# Substitutions in an antibody Fv against a molybdopterin synthase subunit

The target is the molybdopterin synthase sulfur carrier subunit from Bacillales.

Target sequence: MISILFFAQLQESMGQAQMEVPLAGKTVAEVKAWLEKEYPLLSLGQVMTAVNEEFARDQTIVNEGDQVAFIPPISGG

Starting Fv, numbered sequentially along each chain: VH: QVQLVQSGAEVKKPGASVKVSCKASGYISDISNQHWVRQAPGQGLEWMGRIFIPKGTAKYAPRLQDRVTMTRDTSTSTVYMELSSLRSEDTAVYYCARFEYWPDSSTVVWGQGTTVTVSS VL: DVVMTQSPLSLPVTLGQPASISCKSSQSLIDSDGDILLNWFQQRPGQSPRRLIYKASIRDSGVPDRFSGSGSGTDFTLKISRVEAEDVGVYYCMQELKGRLTFGQGTRLEIK

Folding the sequences together gives this model.
Amino acid sequence: MISILFFAQLQESMGQAQMEVPLAGKTVAEVKAWLEKEYPLLSLGQVMTAVNEEFARDQTIVNEGDQVAFIPPISGG
Amino acid sequence: QVQLVQSGAEVKKPGASVKVSCKASGYISDISNQHWVRQAPGQGLEWMGRIFIPKGTAKYAPRLQDRVTMTRDTSTSTVYMELSSLRSEDTAVYYCARFEYWPDSSTVVWGQGTTVTVSS
Amino acid sequence: DVVMTQSPLSLPVTLGQPASISCKSSQSLIDSDGDILLNWFQQRPGQSPRRLIYKASIRDSGVPDRFSGSGSGTDFTLKISRVEAEDVGVYYCMQELKGRLTFGQGTRLEIK
């Protein structure tokens, strides 16, 4: 199980700030793909990702108990 | 075009505390790690710590962890660094800095620096 | 704590000639993704630092190609192929393992 945190417009789109998912051992890219499939209006191509409060890349492997934050850019306009 | 604007210069006596602010403007600069780095006159750069802005959690340099506190105010997009029990060796320029790693880019933004002078 | 050691600390260079700055870390800077978490910064007098290189060898946006970084593990080098007058300043290496930053002592580059 990993914990996913949503911020800003992602939190609004999900209707929640956090969820638990059984995706330990997956890459960040696989987590994003799973979320986009389960929630088709969610777009995670342009987010910053942090794993346990450190920046992570799409190839980063998430482990059991990890906290994964997706941080969208805010359109200024 | 995130900008980091710091509070003005401070003069303090030994034993006092100083609290420096760092206000982000531009797009959403409140959703990352923000670091504090200081530079004593004629000396190199020293990392003081960072705050993970979304959760308000901080990591501190071991040398300073007993005297430094970092906080944020989400309503004003401002991060604070407070250093207590000041000594003359704490005389420095204090910088806030933000490192951002987006999928297709990486940027580093520094504040303009805040001079803190500790003198008796 | 990761210790970063630069050499030389003072580097007088003739205009148009190459310059080389060494940085050594007390432990490997390779993270779990295989990235090398070493950065190079330039600081001109009275200014905030400016990043030149990240991940040991990637030039930041807007950095001239006469700057290059190399190295692996614990030994790193910043090279300037042809020093220009605008390159005067202090250069710092910096590691960022686990979100903790440590700087080298700095190398003052001057035109002689």

All structures and effects described here are predictions from a model, and none has been checked by experiment.

1. What does heavy I28K + light D33N do to the starting design? Prediction: The pair is expected to help, and it becomes the parent. In CDR-H1, heavy Ile28 rests against target Ile74, whereas lysine finds no lasting partner. In CDR-L1, light Asn33 keeps the aspartate's packing and hydrogen bond with target Thr60. These contacts do not explain the gain, and neither substitution can be credited alone.

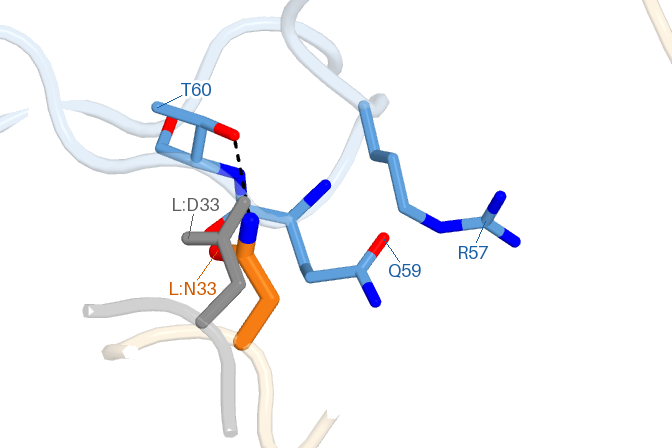
Light D33N near target Arg57, Gln59 and Thr60, with the old side chain gray, the new one orange and target residues blue. Only one of the repeated predictions is pictured each time, with dashes for its possible hydrogen bonds; some don't hold up in repeat predictions, and the text doesn't count them.

2. How does light K55Y, in CDR-L2, compare with the parent? Prediction: Little change is expected, so the parent stays. Tyrosine removes a positive charge near target Arg57 but only grazes that residue, while light Asp35 gains packing against it. The apparent repulsion may cost little to begin with.

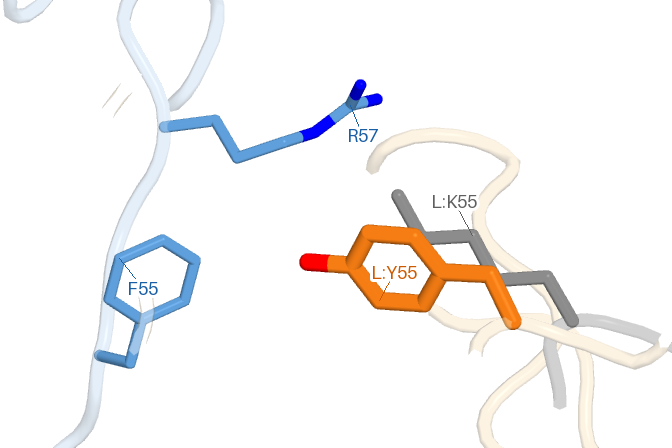
Light K55Y beside target Phe55 and Arg57.

3. What follows from heavy T57R, in CDR-H2? Prediction: It is expected to hurt and is set aside. Threonine hydrogen-bonds to target Glu53; arginine lies against the same glutamate and forms a salt bridge. The charges match, but a long, flexible side chain may fit this spot less well than a short one bearing a hydroxyl.

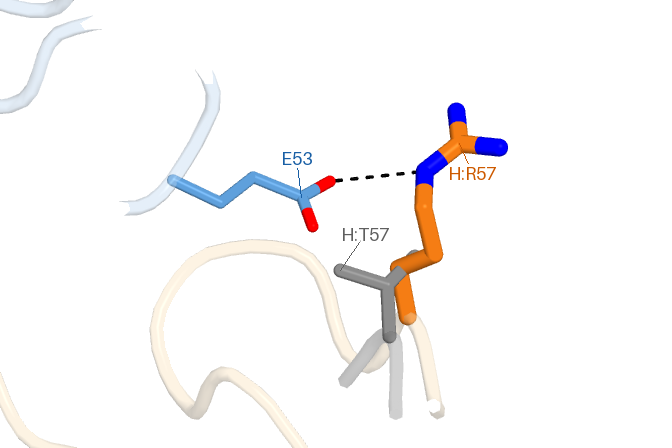
Heavy T57R beside target Glu53.

4. How does heavy D30Y + F52R fare? Prediction: This combination is expected to hurt badly. In the parent, heavy Asp30 of CDR-H1 lies against target Ile71, Pro73 and Ile74 and hydrogen-bonds to the Ile74 backbone, while heavy Phe52 of CDR-H2 covers target Ala50 and Glu53. The variant cannot be placed reliably. Added bulk at 30 or a charge replacing the ring at 52 could be responsible.

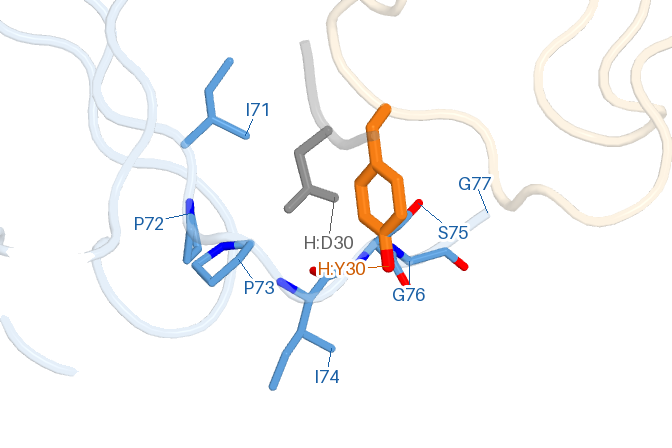
Heavy D30Y, laid onto the parent's pose, near target Ile71, Pro73 and Ile74.

5. What is the effect of heavy K59P, in CDR-H2? Prediction: Proline is expected to hurt severely. Heavy Lys59 forms a salt bridge with target Glu54, and the variant has no dependable modelled pose. Proline removes the charge and restricts the backbone, and either could matter.

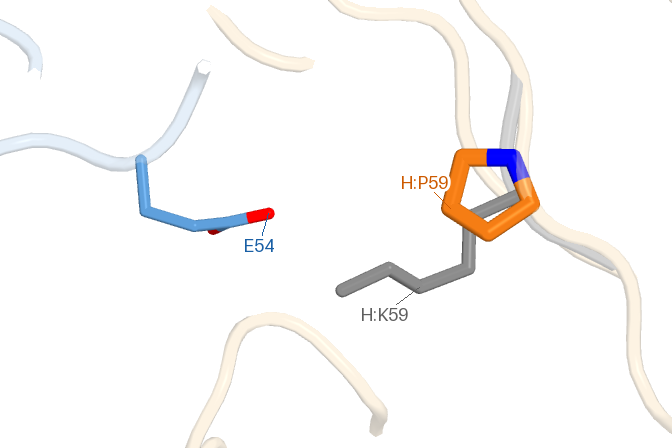
Heavy K59P, laid onto the parent's pose, beside target Glu54.

6. What happens when heavy F52Y adds a hydroxyl to the ring? Prediction: The substitution is expected to hurt, so phenylalanine stays. Both rings sit against target Ala50 and Glu53, leaving the loss unexplained by contacts. One possibility is that a polar group is poorly accommodated on this partly nonpolar surface.

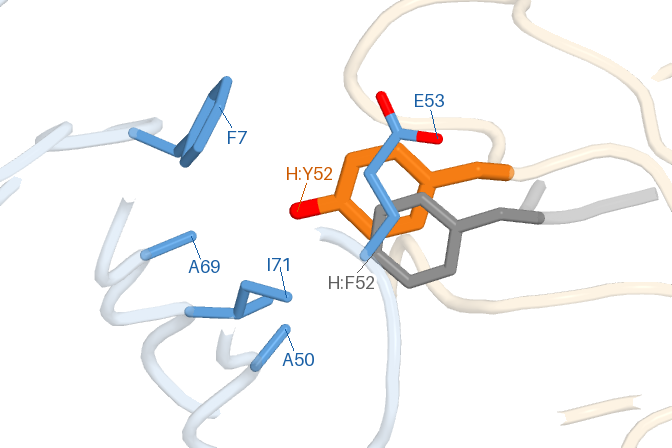
Heavy F52Y among target Phe7, Ala50, Glu53, Ala69 and Ile71.

7. How does heavy T57K compare with the parent? Prediction: Lysine is expected to hurt greatly. It removes the hydroxyl that bonds to target Glu53, and the resulting complex is too uncertain to interpret. Together with round 3, this suggests that a nearby glutamate is not reason enough to install a positive charge.

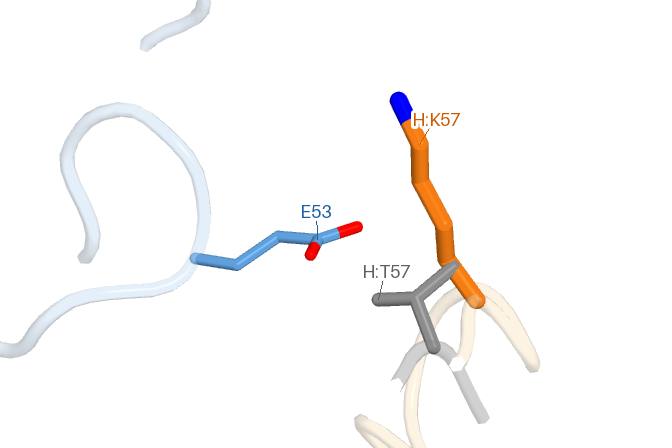
Heavy T57K beside target Glu53.

8. What comes of heavy T57R + Y101F? Prediction: Together they are expected to hurt badly. The parent's heavy Thr57 bonds to target Glu53, and heavy Tyr101 of CDR-H3 leans on target Phe55; the variant's placement is unreliable. T57R alone does less harm, so losing the tyrosine hydroxyl may add a cost, although Y101F is not examined by itself.

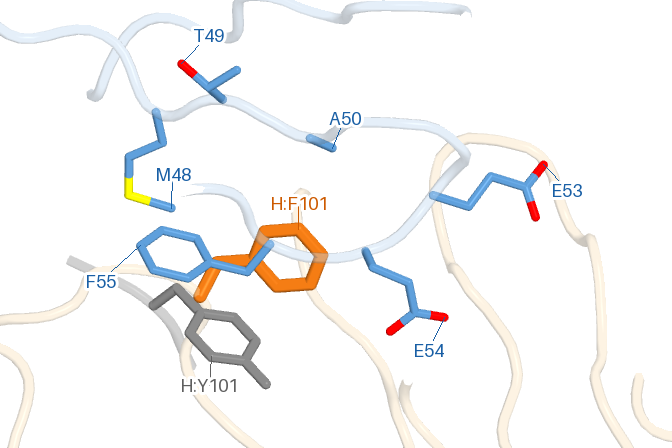
Heavy Y101F, laid onto the parent's pose, near target Met48, Ala50 and Phe55.

9. Where does heavy D30G + R50Y rank? Prediction: It is expected to make little difference and is not carried forward. Glycine gives up heavy Asp30's hold around target Ile74 and only brushes Met48 and Ile71. Tyrosine loses the salt bridge from heavy Arg50, in CDR-H2, to target Glu53. Meanwhile, heavy Gly26 and Tyr27 gain backbone hydrogen bonds to target Gly76, which may offset the losses.

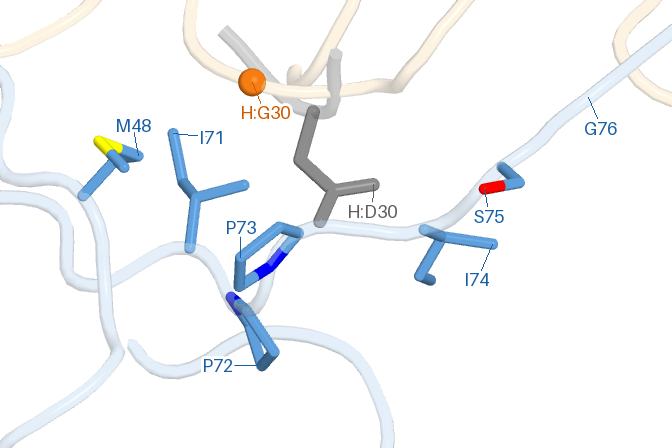
Heavy D30G near target Met48, Ile71, Ile74 and Gly76.

10. What does heavy T57V do? Prediction: Valine is expected to hurt, and threonine remains. The two are similar in size, but valine's side chain cannot hydrogen-bond to target Glu53. Although no trustworthy pose emerges, the arginine, lysine and valine results all fit a preference for a compact side chain with a hydroxyl.

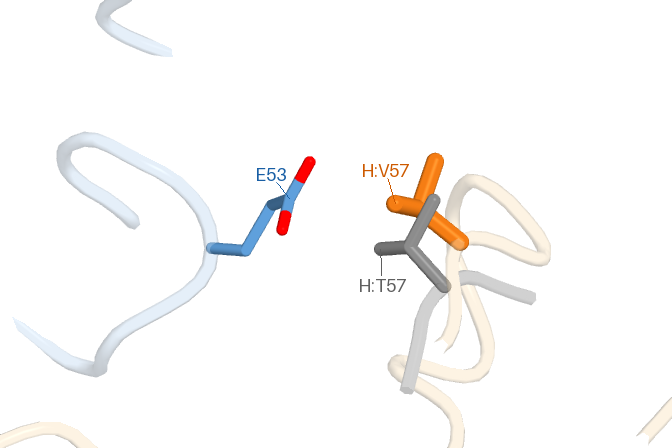
Heavy T57V beside target Glu53.

11. How does the design respond to heavy K55R, in CDR-H2? Prediction: The expected effect is about neutral, and the parent is kept. Arginine retains the hydrogen bond to target Gln67 and trades a salt bridge with target Glu53 for packing against Leu5, apparently an even exchange.

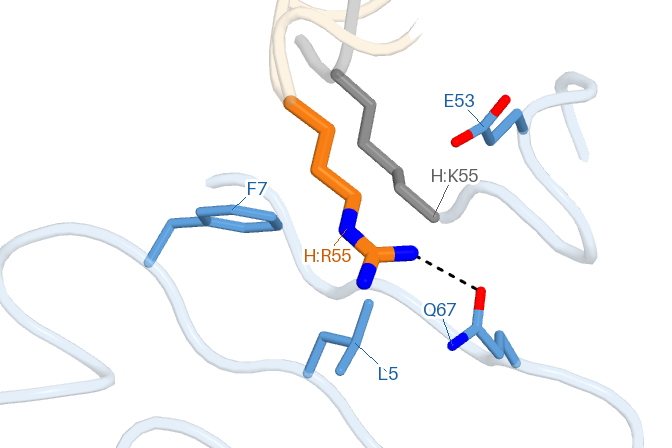
Heavy K55R among target Leu5, Phe7, Glu53 and Gln67.

12. What results from heavy I31F, in CDR-H1? Prediction: It is expected to help, giving a new parent. Isoleucine touches target Met48 and Ile71; phenylalanine keeps these and also reaches Thr49, Ala50 and Phe55. Fuller coverage of this largely hydrophobic patch probably outweighs the packing lost between heavy Phe52 and target Ala50, and between heavy Tyr101 and target Phe55.

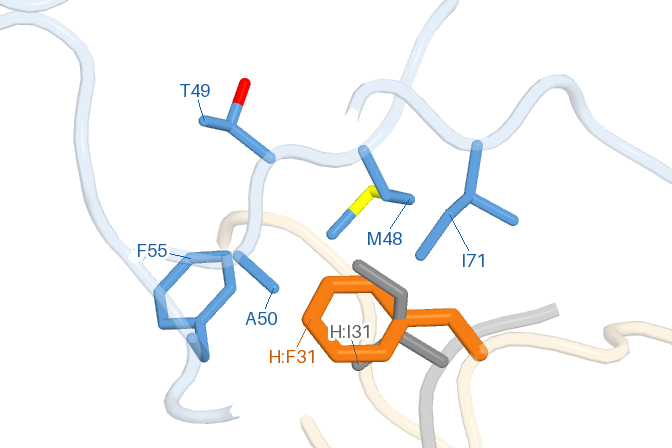
Heavy I31F among target Met48, Thr49, Ala50, Phe55 and Ile71.

13. What does heavy D30P do next door? Prediction: Proline is expected to help greatly and joins the parent. Aspartate here touches only target Ile74, whereas proline nestles against Met48, Ile71 and Pro73. Heavy Phe52 and Tyr101 recover the packing lost in round 12, though heavy Phe31 leaves target Thr49 and heavy Lys55 loses its salt bridge to target Glu53. The nonpolar ring plausibly suits this surface and steadies the loop.

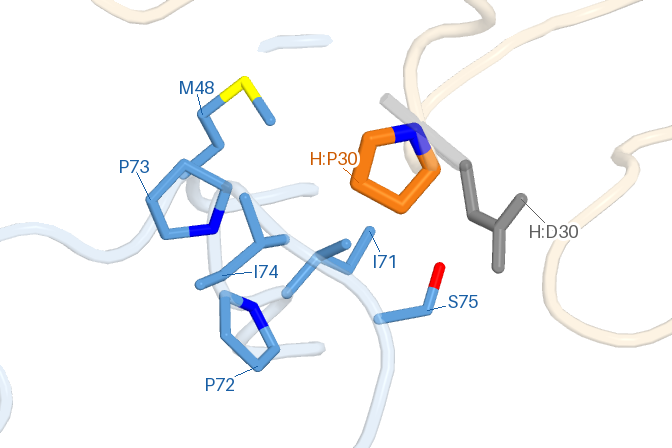
Heavy D30P near target Met48, Ile71, Pro73 and Ile74.

14. How does heavy F52Y fare in this parent? Prediction: Here it is expected to hurt severely. Tyrosine stays against target Glu53 but loses phenylalanine's contact with Ala50, and heavy Lys55 comes away from target Leu5. As in round 6, the hydroxyl seems unwelcome, perhaps more so with the neighbouring patch now filled.

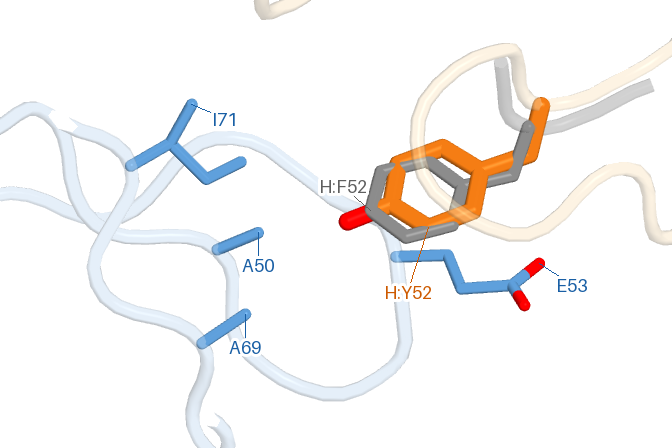
Heavy F52Y among target Ala50, Glu53, Ala69 and Ile71.

15. What is the outcome of heavy P30G + light N33V? Prediction: The pair is expected to hurt and is dropped. Glycine surrenders proline's packing and merely skims target Ile74. Light Asn33 in this parent hydrogen-bonds to target Thr60 and the backbone of Phe55 and Arg57, and lies against Ala56 and Arg57; valine offers only packing with Gln59 and Thr60. Either loss could account for the decline.

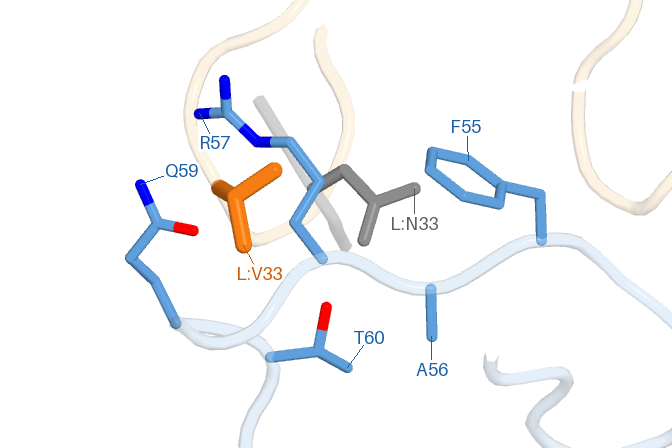
Light N33V near target Phe55, Ala56, Arg57, Gln59 and Thr60.

16. What about light S32K, in CDR-L1? Prediction: No appreciable change is expected, so serine stays. Serine hardly reaches target Thr60, while lysine forms a salt bridge with target Asp66. That attraction may only just repay the cost of ordering the lysine and displacing water.

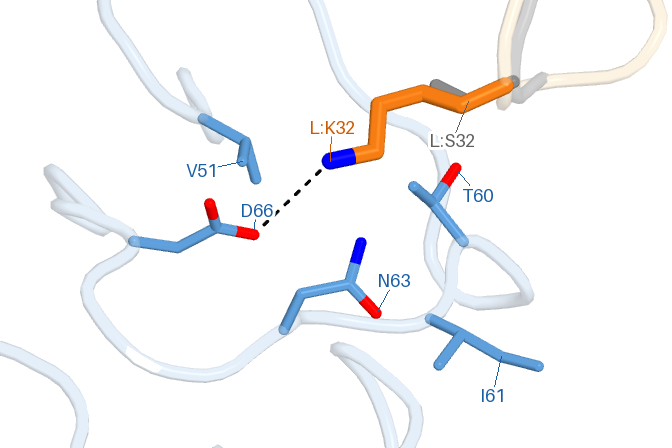
Light S32K near target Thr60, Asn63 and Asp66.

17. How does light D35N + K98R compare with the parent? Prediction: These substitutions are expected to hurt and are not kept. In CDR-L1, neutral Asn35 loses aspartate's salt bridge to target Arg57. Light Asn33 also loses its bonds to the target backbone and its contact with Ala56. Light residue 98, in CDR-L3, scarcely meets target Glu54 either way. The contacts point toward D35N, but this round does not isolate it.

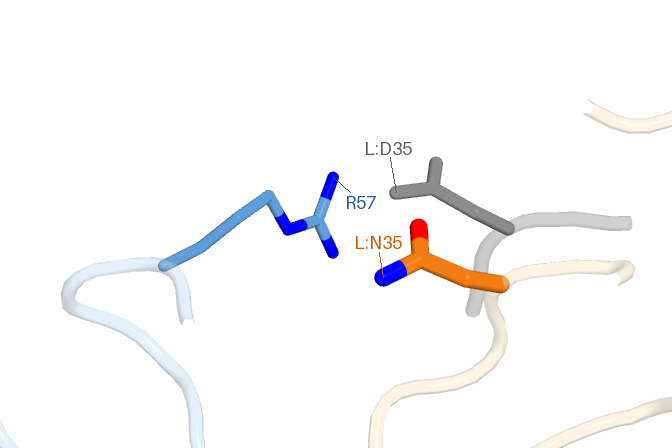
Light D35N beside target Arg57.

The best design is the parent from round 13, carrying heavy I28K + D30P + I31F and light D33N. It is predicted to be far better than the start, and its interface is modelled with confidence.

Final sequence: VH: QVQLVQSGAEVKKPGASVKVSCKASGYKSPFSNQHWVRQAPGQGLEWMGRIFIPKGTAKYAPRLQDRVTMTRDTSTSTVYMELSSLRSEDTAVYYCARFEYWPDSSTVVWGQGTTVTVSS VL: DVVMTQSPLSLPVTLGQPASISCKSSQSLIDSNGDILLNWFQQRPGQSPRRLIYKASIRDSGVPDRFSGSGSGTDFTLKISRVEAEDVGVYYCMQELKGRLTFGQGTRLEIK

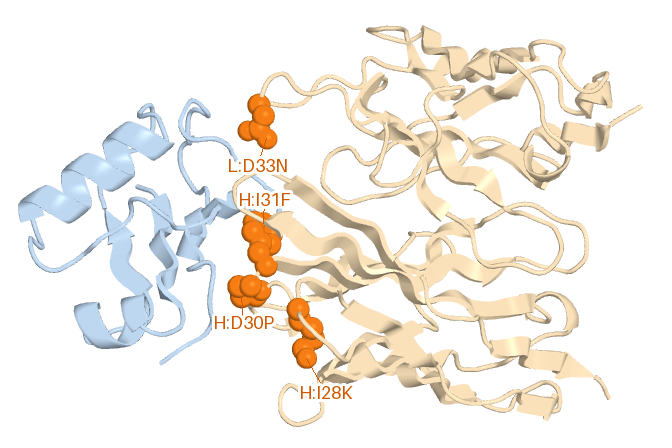
The final complex, with the target pale blue, the binder pale orange and side chains that differ from the start as orange spheres.

The predictions favor nonpolar rings over the target's strand residues Met48, Ala50 and Ile71: proline at heavy 30 and phenylalanine at heavy 31 and 52. Heavy Pro54, Tyr101 and Pro103 extend this packing to target Phe7, Phe55 and Pro73, respectively.

Along the target's polar loop, they favor short partners: threonine at heavy 57 for Glu53, and probably asparagine at light 33 for the backbone and Thr60, and aspartate at light 35 for Arg57. Heavy Arg50 pairs with target Glu53 and Glu54, though round 9 suggests it can be replaced in some settings.

The changes to avoid are a hydroxyl on heavy Phe52, a long cation or valine at heavy 57, and proline at heavy 59. Adding a salt bridge or removing a like charge does not by itself ensure better predicted binding.